# Design review: a helical minibinder against a Planctomycetota DUF5655 protein

## The starting design and how it sat

The target was a DUF5655 domain-containing protein from Planctomycetota, possibly one domain of the full protein, and the design was a 70-residue minibinder. Every structure and every verdict on binding here was computed, and none was measured.

Target sequence: MSDDFQSRLESAIARGRRRAEHEASQERQKEMSEEELKRLHTSYRLSLSEQIETAVRRVADHFPGFRYESVFGEEGWGAACYRDDLRLDAGRRTNLYSRLELVIRPYSDLRVLDLKGKGTVMNRELFNRTHYTKIAEVETEDFSQLIDSWAIEYAEMYSAKSSTS

Starting design: NEEIEEILEELIEIVKALIKALRAMRRRIRERGGGDPEARREVREITQIIVPLMEIADMLLRILRELRDQ

Co-folded model of the target and the binder:
């Protein structure tokens, strides 16, 4: 009886110790230094911005009259393509503005990788989206798929709108 | 303060141009070399230069924004 109690007590203590070690290890992984997070974020932004530039340039090259530009500023790093048009409807002049912009936003105190996309087709906002993930939890393939998907969606919608006008 | 803003804007453009040139070099090496170990090493070395430059660009942009908000 006392041997059985002692054995059960020792097992419970060992389980408690293993649990504490596991929790401490998880906390250390979640407490990456600010410098490590900034470097990791910048590395993701470098690779994803190259994909953004490729996708946006392909959209621009597919539609005559679109201009391409790199985006680098307070909003982030990425690319945009845009077009200005003039339409005459019943003698009236209307300026039609179309733009696709995709950027990875700068590192922030939220410690996330943040993809932002804005799409406007002929003065009509198509989308204004944000997708973000904690830097330590990023899967770049998820961001890569969204970049391509948002660019393709824009091209589809622009093609539909420009064909009916 | 306007003189400082102009200097910061010029510095930011220089850093951006350097980043663009290094990214172009990195891309060419990656495309020519594929999986070659020497090409992979050169890509890593260039990336180790690009990353701090991007961090510097972010810092300069933040400083410029703070000056403009005064």
């Amino acid at each position: 009886m006392s041997d059985d109690f002692q054995s059960r007590l020792e097992s419970a203590i060992a389980r408690g110790r293993r649990r504490a070690e596991h929790e401490a290890s998880q906390e250390r992984q979640k407490e990456m230094s600010e410098e490590e997070l900034k470097r990791l974020h910048t590395s993701y932004r470098l690779s994803l911005s190259e994909q953004i530039e490729t996708a946006v340039r392909r959209v621009a090259d597919h539609f005559p009259g679109f201009r391409y530009e790199s985006v680098f500023g307070e909003e982030g790093w990425g690319a945009a393509c845009y077009r200005d048009d003039l339409r005459l409807d019943a003698g009236r002049r209307t300026n039609l503005y179309s733009r696709l912009e995709l950027v990875i936003r700068p590192y922030s105190d939220l410690r996330v990788l943040d993809l932002k996309g804005k799409g406007t087709v002929m003065n009509r906002e198509l989308f204004n989206r944000t997708h973000y993930t904690k830097i330590a939890e990023v899967e770049t393939e998820d961001f890569s798929q969204l970049i391509d998907s948002w660019a393709i969606e824009y091209a589809e919608m622009y093609s539909a709108k420009s064909s009916t006008s | 303060n306007e003189e400082i803003e102009e200097i910061l804007e010029e510095l930011i453009e220089i850093v951006k141009a350097l980043i663009k040139a290094l990214r172009a070099m990195r891309r060419r090496i990656r495309e020519r070399g594929g999986g070659d170990p020497e090409a992979r090493r050169e890509v890593r070395e260039i990336t180790q230069i690009i990353v701090p430059l991007m961090e510097i660009a972010d810092m300069l942009l933040r400083i410029l924004r703070e000056l403009r908000d005064q």

The binder laid two helices across a target helix and a neighbouring loop. From binder helix 1, K16 rested on target F72 and I19 on target W77, both aromatic residues of the loop. Binder R23 lay against target L46, hydrogen-bonded to target S49 and formed salt bridges with target E50 and E53. Binder R26 and R30 also paired with target E50.

From binder helix 2, I50 met target L46, V51 met target T42, and M54 spread across target T42, R45 and L46. Binder D58 formed a salt bridge with target R45. Farther along, the helix reached the loop, with A57 against target F72, L61 against target F72 and G73, and R65 against target E74.

A script chose the edits. Each candidate was built on the running best and compared with it, and edits were carried forward only when the prediction improved.

## The loop around target F72

The first candidate carried L61F, replacing a helix 2 leucine that touched target F72 and G73. In this binder, the edit did not appreciably alter predicted binding. The phenylalanine lay against target G73 and E74 but no longer met F72, so it may simply have traded one patch of the loop for another. The starting design remained the running best.

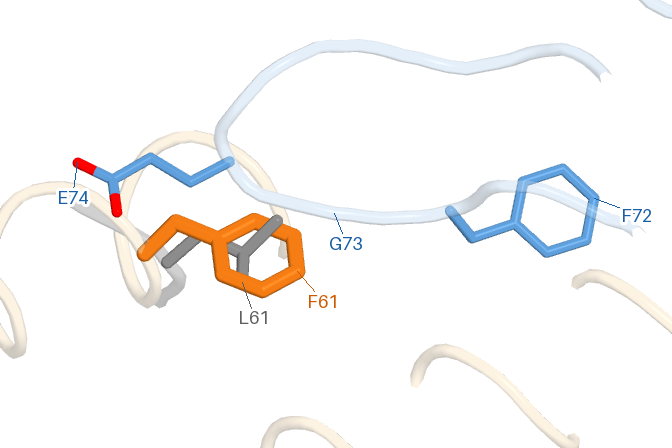
Binder edit L61F is shown beside target F72, G73 and E74, with the old side chain in gray, the new one in orange and target residues in blue. These views use one predicted model apiece and draw its polar contacts as dashes; only those that persist from model to model count as bonds in the text.

Consider next A57L, which enlarged a helix 2 alanine that sat against target F72. It worsened predicted binding and was dropped. Despite its greater reach, the leucine kept no consistent contact with the target. A likely reading is that the space beside the aromatic ring suited a small side chain and could not take a bulky, branched one.

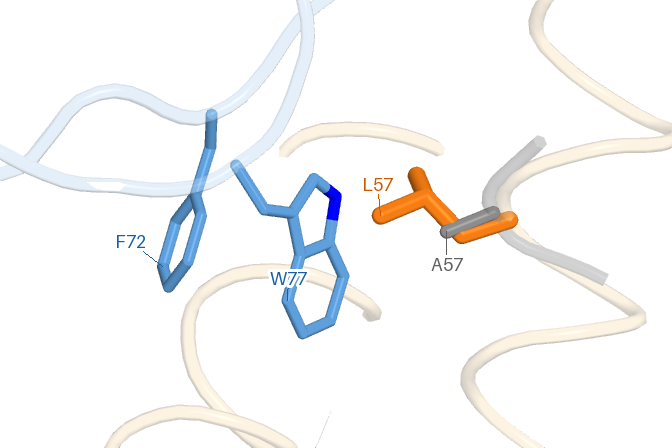
Binder edit A57L is shown with target F72 and W77.

## The helix at target R39 and T42

P52D replaced a proline in binder helix 2 that had no lasting contact with the target. Predicted affinity improved with this edit, and the candidate became the running best. The aspartate formed a salt bridge with target R39, which also gained a hydrogen bond from binder Q48 and packing from binder V51. Elsewhere, binder R23 lost its hydrogen bond to target S49, and binder R30 its bridge to target E50. The new charge pair probably helped, and removing a proline, which cannot donate a backbone hydrogen bond, may also have let the helix sit more regularly.

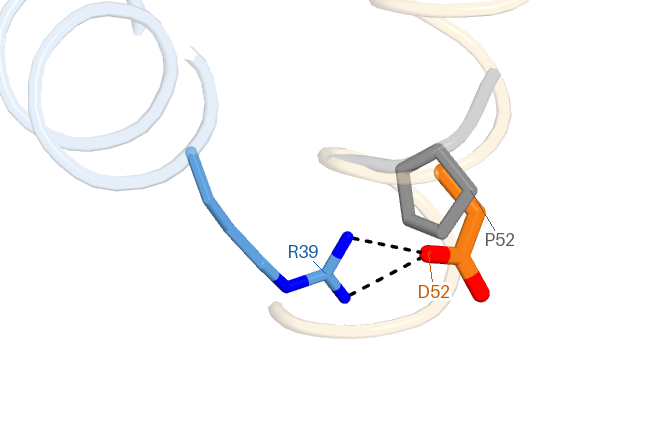
Binder edit P52D is shown with target R39.

Q48D put another acid in the same area, in place of the helix 2 glutamine now hydrogen-bonded to target R39. Within the binder, this change left predicted affinity about the same, and it was not kept. The shorter aspartate only grazed the arginine. Its negative charge may have made up for the lost hydrogen bond and for another that disappeared between binder K16 and the backbone of target F72.

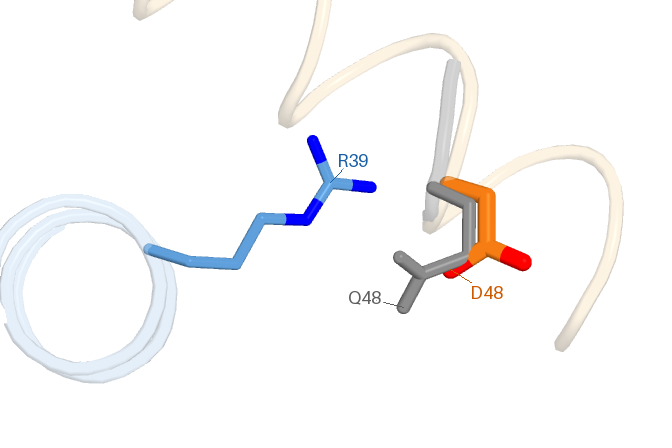
Binder edit Q48D is shown with target R39.

V51A trimmed the helix 2 valine that lay against target R39 and T42. Following this edit, predicted binding was greatly reduced, so the valine stayed. The alanine scarcely reached target T42. Binder Q48 and D52 both lost their bonds to target R39, and binder K16 lost its hydrogen bond to the loop, although binder R23 regained target S49. Nonpolar bulk at position 51 appeared to support the surrounding polar contacts as well as supplying its own packing.

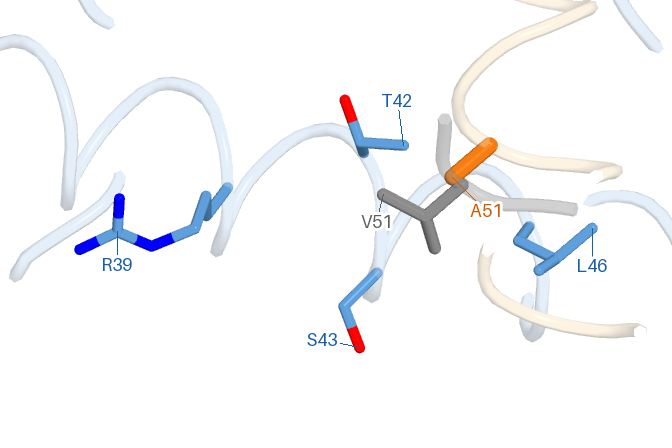
Binder edit V51A is shown with target R39, T42, S43 and L46.

## The aromatic patch and the helix beside it

The next change was A57S, at a helix 2 alanine that only brushed target W77 in the running best. The predicted hold on the target was neither tighter nor looser, and alanine was retained. Serine made the same glancing contact. Taken with the leucine result, this suggested that size mattered more than polarity at position 57.

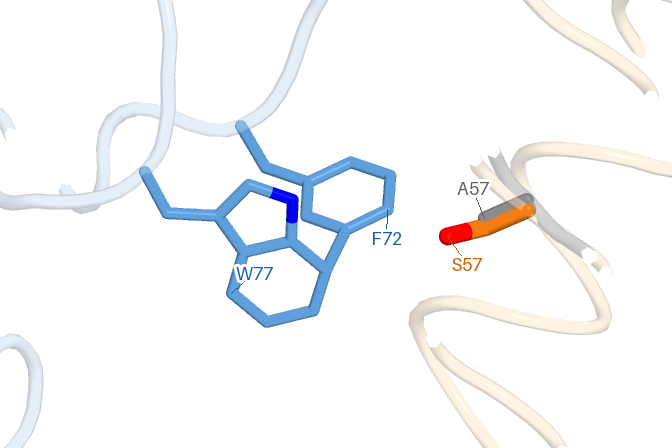
Binder edit A57S is shown with target F72 and W77.

One candidate combined K16Y on helix 1 with R65I on helix 2. The lysine had rested on target F72 and hydrogen-bonded to its backbone, while the arginine had been only marginally in touch with target E74. In this binder, the pair made no real difference to predicted binding, and neither edit was kept. The tyrosine lay against target F72 and W77 and hydrogen-bonded to target S70, and the isoleucine leaned on target E74. These gains may have balanced the lost backbone bond, but the effects of the two edits could not be separated.

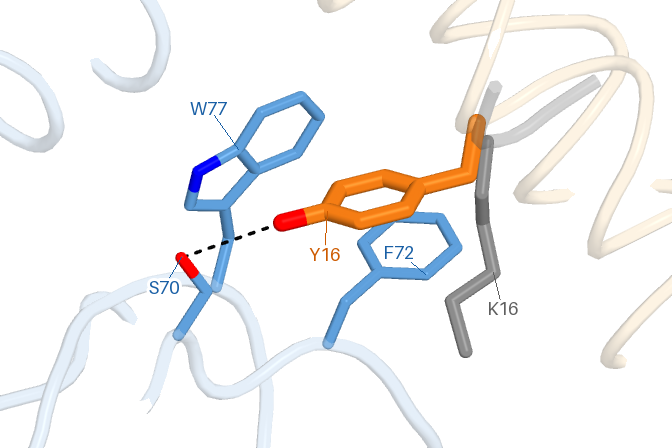
Binder edit K16Y is shown with target S70, F72 and W77.

Consider R23Y with M54W, which placed an aromatic side chain on each binder helix. The arginine had lain along target L46 and E50 and bridged to target E50 and E53, and the methionine had nestled among target T42, R45, L46 and W77. Together the edits made predicted binding far worse, and both were discarded. The complex could not be modelled with confidence, so no new contacts could be read. Lost charge pairing and crowding by the rigid tryptophan ring were both plausible causes.

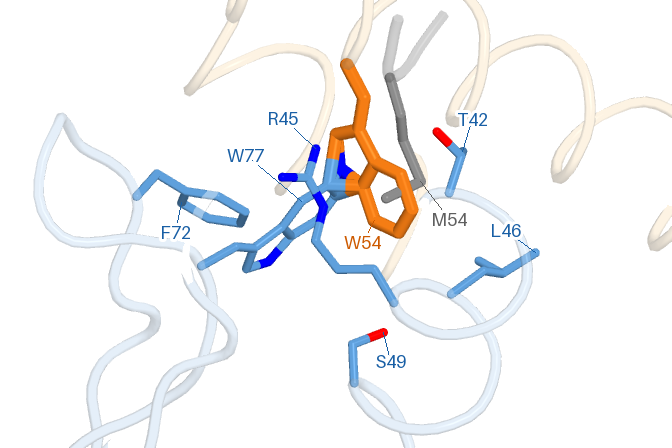
Binder edit M54W is shown with target T42, R45, L46, S49, F72 and W77.

K16L removed the charge from the helix 1 lysine that touched target F72 and bonded to its backbone. The edit left predicted affinity essentially as it was, and lysine stayed. Leucine could not make the hydrogen bond, but it reached target W77 as well as F72. As with tyrosine, broader contact with the aromatic patch seemed to stand in for the polar bond.

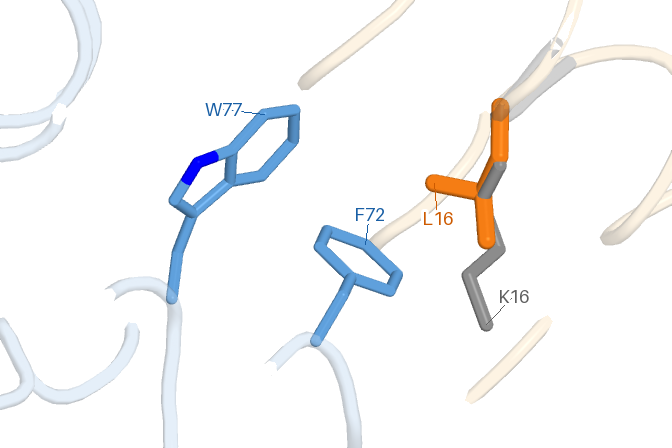
Binder edit K16L is shown with target F72 and W77.

L61F then came up again, this time on the design carrying D52, where the leucine touched only target G73. Within this binder, the change increased predicted affinity, and the candidate became the running best. The ring spanned target F72, G73 and E74, and binder R23 gained contact with target W77. In the starting design the same edit had given up target F72, whereas here it added that contact. The binder may have sat a little differently after P52D, allowing the ring to cover more of the loop.

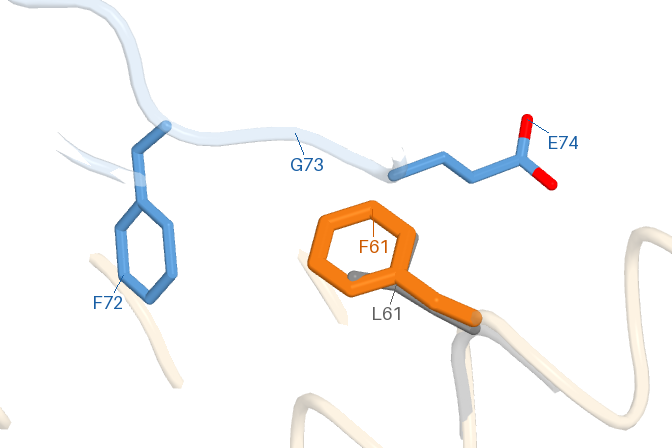
Binder edit L61F is shown with target F72, G73 and E74.

## Along binder helix 2

Q48E exchanged the glutamine hydrogen-bonded to target R39 for an acid of the same length. Following the edit, predicted binding was about the same, and glutamine was retained. The glutamate formed a salt bridge with target R39 and a backbone hydrogen bond to it. With binder D52 already paired to that arginine, a further charge on an exposed surface perhaps had little to add.

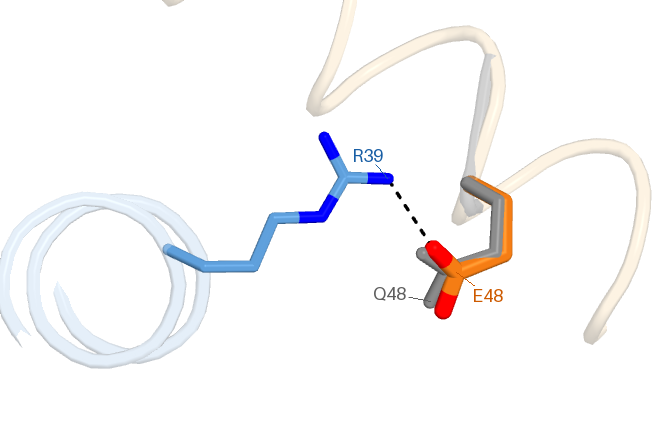
Binder edit Q48E is shown with target R39.

The next change was T47I, at a binder threonine in faint contact with target L46. The predicted hold on the target became far looser, and the edit was rejected. The isoleucine still only skimmed target L46, but the contacts of helix 1 rearranged. Binder I12 met target F72, binder V15 met target W77, and binder I19 moved from target F72 to L46. Binder K16 lost its hydrogen bond to the loop, and binder R23 left target W77. The local contact did not explain the loss, though the wider changes suggested that helix 1 had shifted to a poorer position.

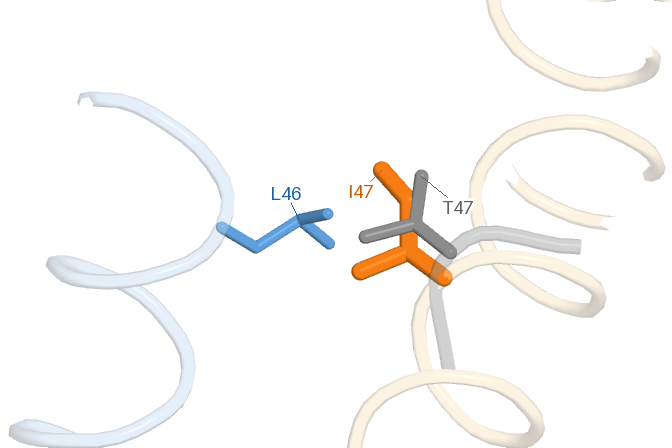
Binder edit T47I is shown with target L46.

R62Q neutralized a binder arginine that lay close to another positive charge, target K38. In this binder, the edit had no clear effect on predicted binding and was not carried forward. The glutamine made no persistent contact with the target. Any repulsion had probably been mild, since long, flexible side chains can turn away from each other into solvent.

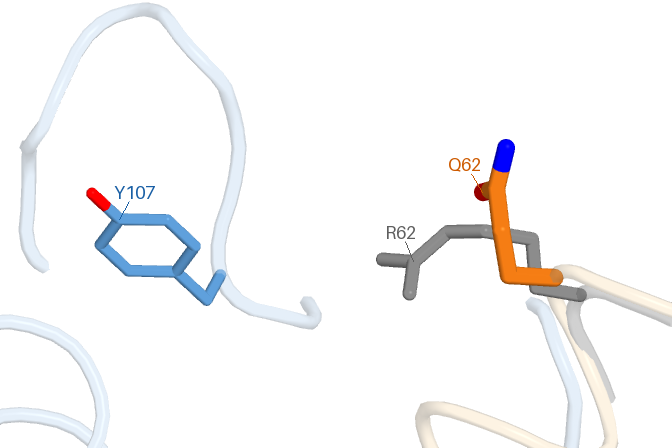
Binder edit R62Q is shown with target Y107.

Consider Q48D together with F61T, which replaced the glutamine bonded to target R39 and the ring covering target F72, G73 and E74. The combination worsened predicted binding and was set aside. The aspartate made a backbone hydrogen bond to target R39, while the threonine touched only target E74. Because Q48D alone had been neutral on an earlier running best, reduced coverage of the loop was the likelier cause, although F61T was never tested alone.

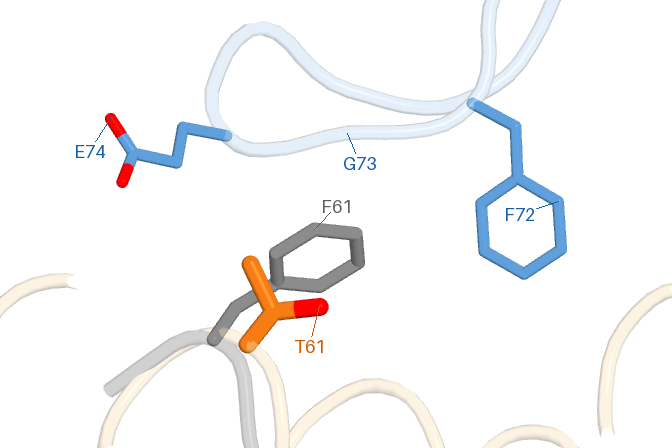
Binder edit F61T is shown with target F72, G73 and E74.

## Across both binder helices

L8V shortened a leucine early in binder helix 1 that had no regular contact with the target. Predicted affinity stayed roughly where it was, and the leucine was kept. The valine likewise stayed off the target, which probably explained the indifference. Binder K16 lost its hydrogen bond to the backbone of target F72 at no evident cost.

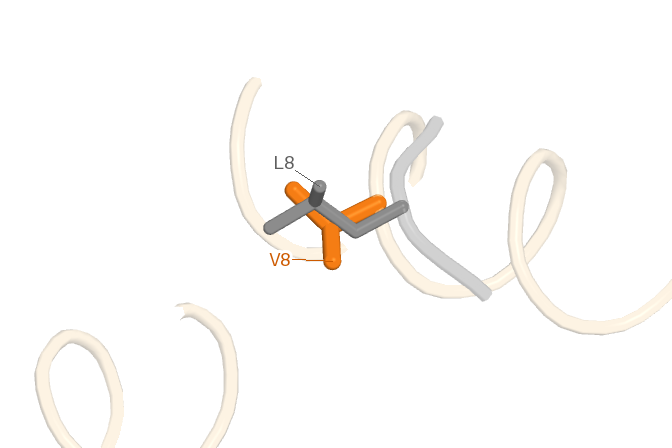
Binder edit L8V is shown, with no target residue near enough to be drawn.

V51H and F61K were made together on helix 2, where the valine had rested on target R39 and T42 and the phenylalanine on target F72, G73 and E74. Within the binder, these changes sharply decreased predicted affinity, and neither was kept. No reliable bound arrangement emerged. Putting polar or charged side chains at two packing positions may have removed too much nonpolar contact, but the share due to each edit was unknown.

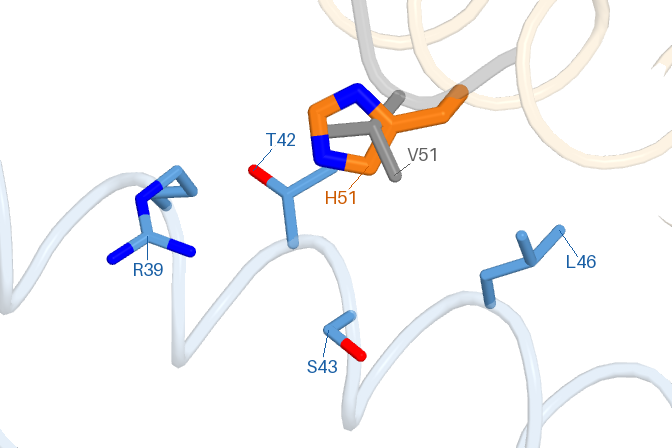
Binder edit V51H is shown with target R39, T42, S43 and L46.

Another candidate paired K16L with F61G. Both binder positions faced the loop, the lysine touching and hydrogen-bonding to target F72 and the phenylalanine lying across target F72, G73 and E74. Following these edits, predicted binding was much reduced, and the running best stood. The leucine again met target F72 and W77, but the glycine held no contact. Binder I19 also lost target F72, binder R23 lost target W77, and binder Q48 lost its hydrogen bond to target R39. K16L alone had been neutral earlier, so suspicion fell mainly on the glycine, which removed the ring and also tends to destabilize helices.

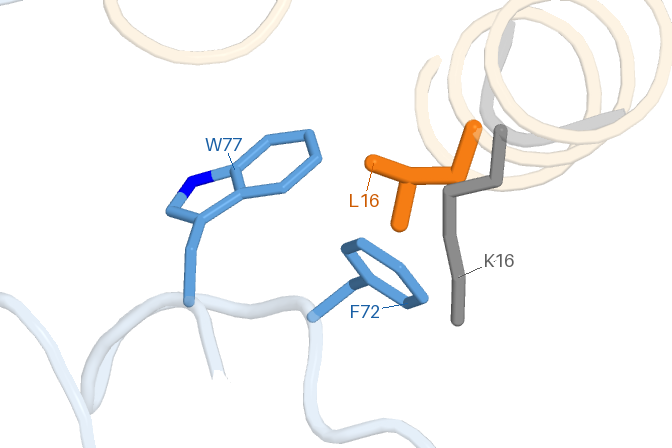
Binder edit K16L is shown with target F72 and W77.

The next change was R65H, near the end of binder helix 2, where the arginine by now formed a salt bridge with target E74. The predicted hold on the target was much the same, and arginine stayed. The histidine lay against target E74 and hydrogen-bonded to it, apparently an adequate substitute at this edge of the interface.

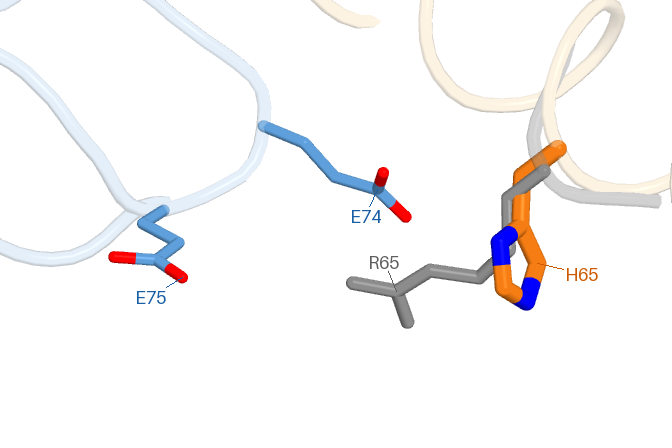
Binder edit R65H is shown with target E74 and E75.

R27E and V51L came as a pair, reversing the charge of a helix 1 arginine with no sustained target contact and enlarging the helix 2 valine that touched target R39 and T42. In this binder, the two edits boosted predicted binding, and both entered the running best. The leucine kept the valine's partners and extended to target S43 and L46, while the glutamate stayed off the target. Binder Q48 gained a backbone hydrogen bond to target R39, and binder I19 lost contact with target W77. Fuller packing at position 51 would fit the earlier loss with alanine, but neither edit was tested alone, and R27E could have contributed through overall charge or helix stability.

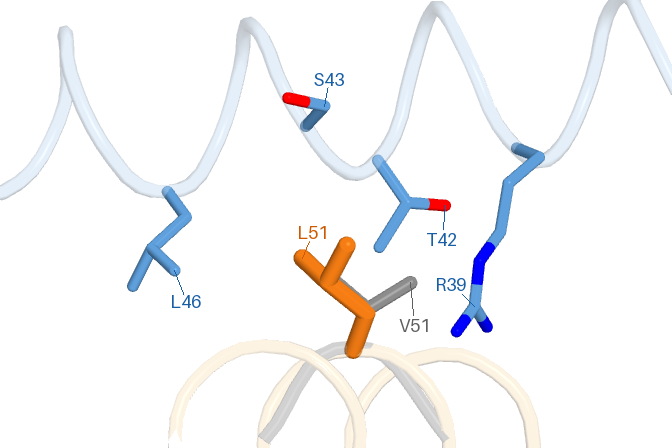
Binder edit V51L is shown with target R39, T42, S43 and L46.

## The interface as a whole

That last candidate was the overall best, carrying R27E, V51L, P52D and L61F. It was predicted to bind far better than the starting design, and its interface was modelled with confidence.

Final design: NEEIEEILEELIEIVKALIKALRAMRERIRERGGGDPEARREVREITQIILDLMEIADMLFRILRELRDQ

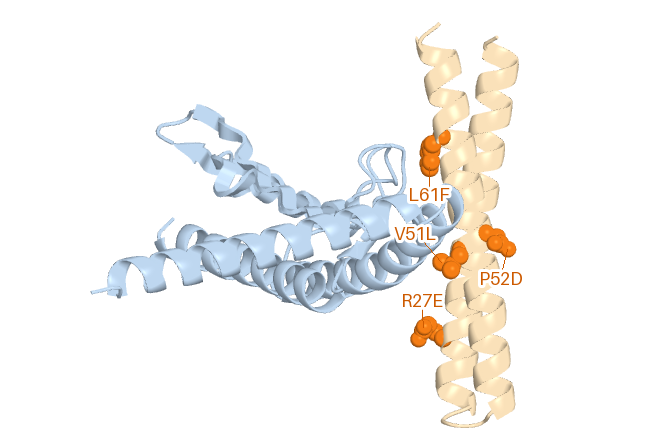
The whole final complex is shown with the target in pale blue, the binder in pale orange and the side chains that differ from the start as orange spheres.

## What this target wants from a binder

The predictions favored nonpolar packing on both the target helix and the loop. On the helix, binder I50, L51 and M54 covered the surface around target T42 and L46, and the best design had a medium-sized aliphatic side chain, leucine, at position 51. On the loop, phenylalanine at binder position 61 covered target F72, G73 and E74, though its advantage appeared only once D52 was present. Beside it, position 57 was best kept small, as alanine or serine.

Around this packing, the favored design matched the target's charges. Binder D52 and E55 paired with target R39, binder D58 with target R45, binder R23 with target E50 and E53, and binder R26 with target E50. Of these, only the acid at position 52 was tested by a single edit. Binder positions 16, 48, 62 and 65 appeared more tolerant, and new contacts or charge changes there brought no predicted gain.

The predictions argued against shrinking position 51, putting a bulky residue at 57, or replacing T47 with isoleucine, even though that threonine hardly touched the target. They also disfavored every candidate that gave up F61, as well as the one with aromatic residues at both 23 and 54, though all of those results came from paired edits.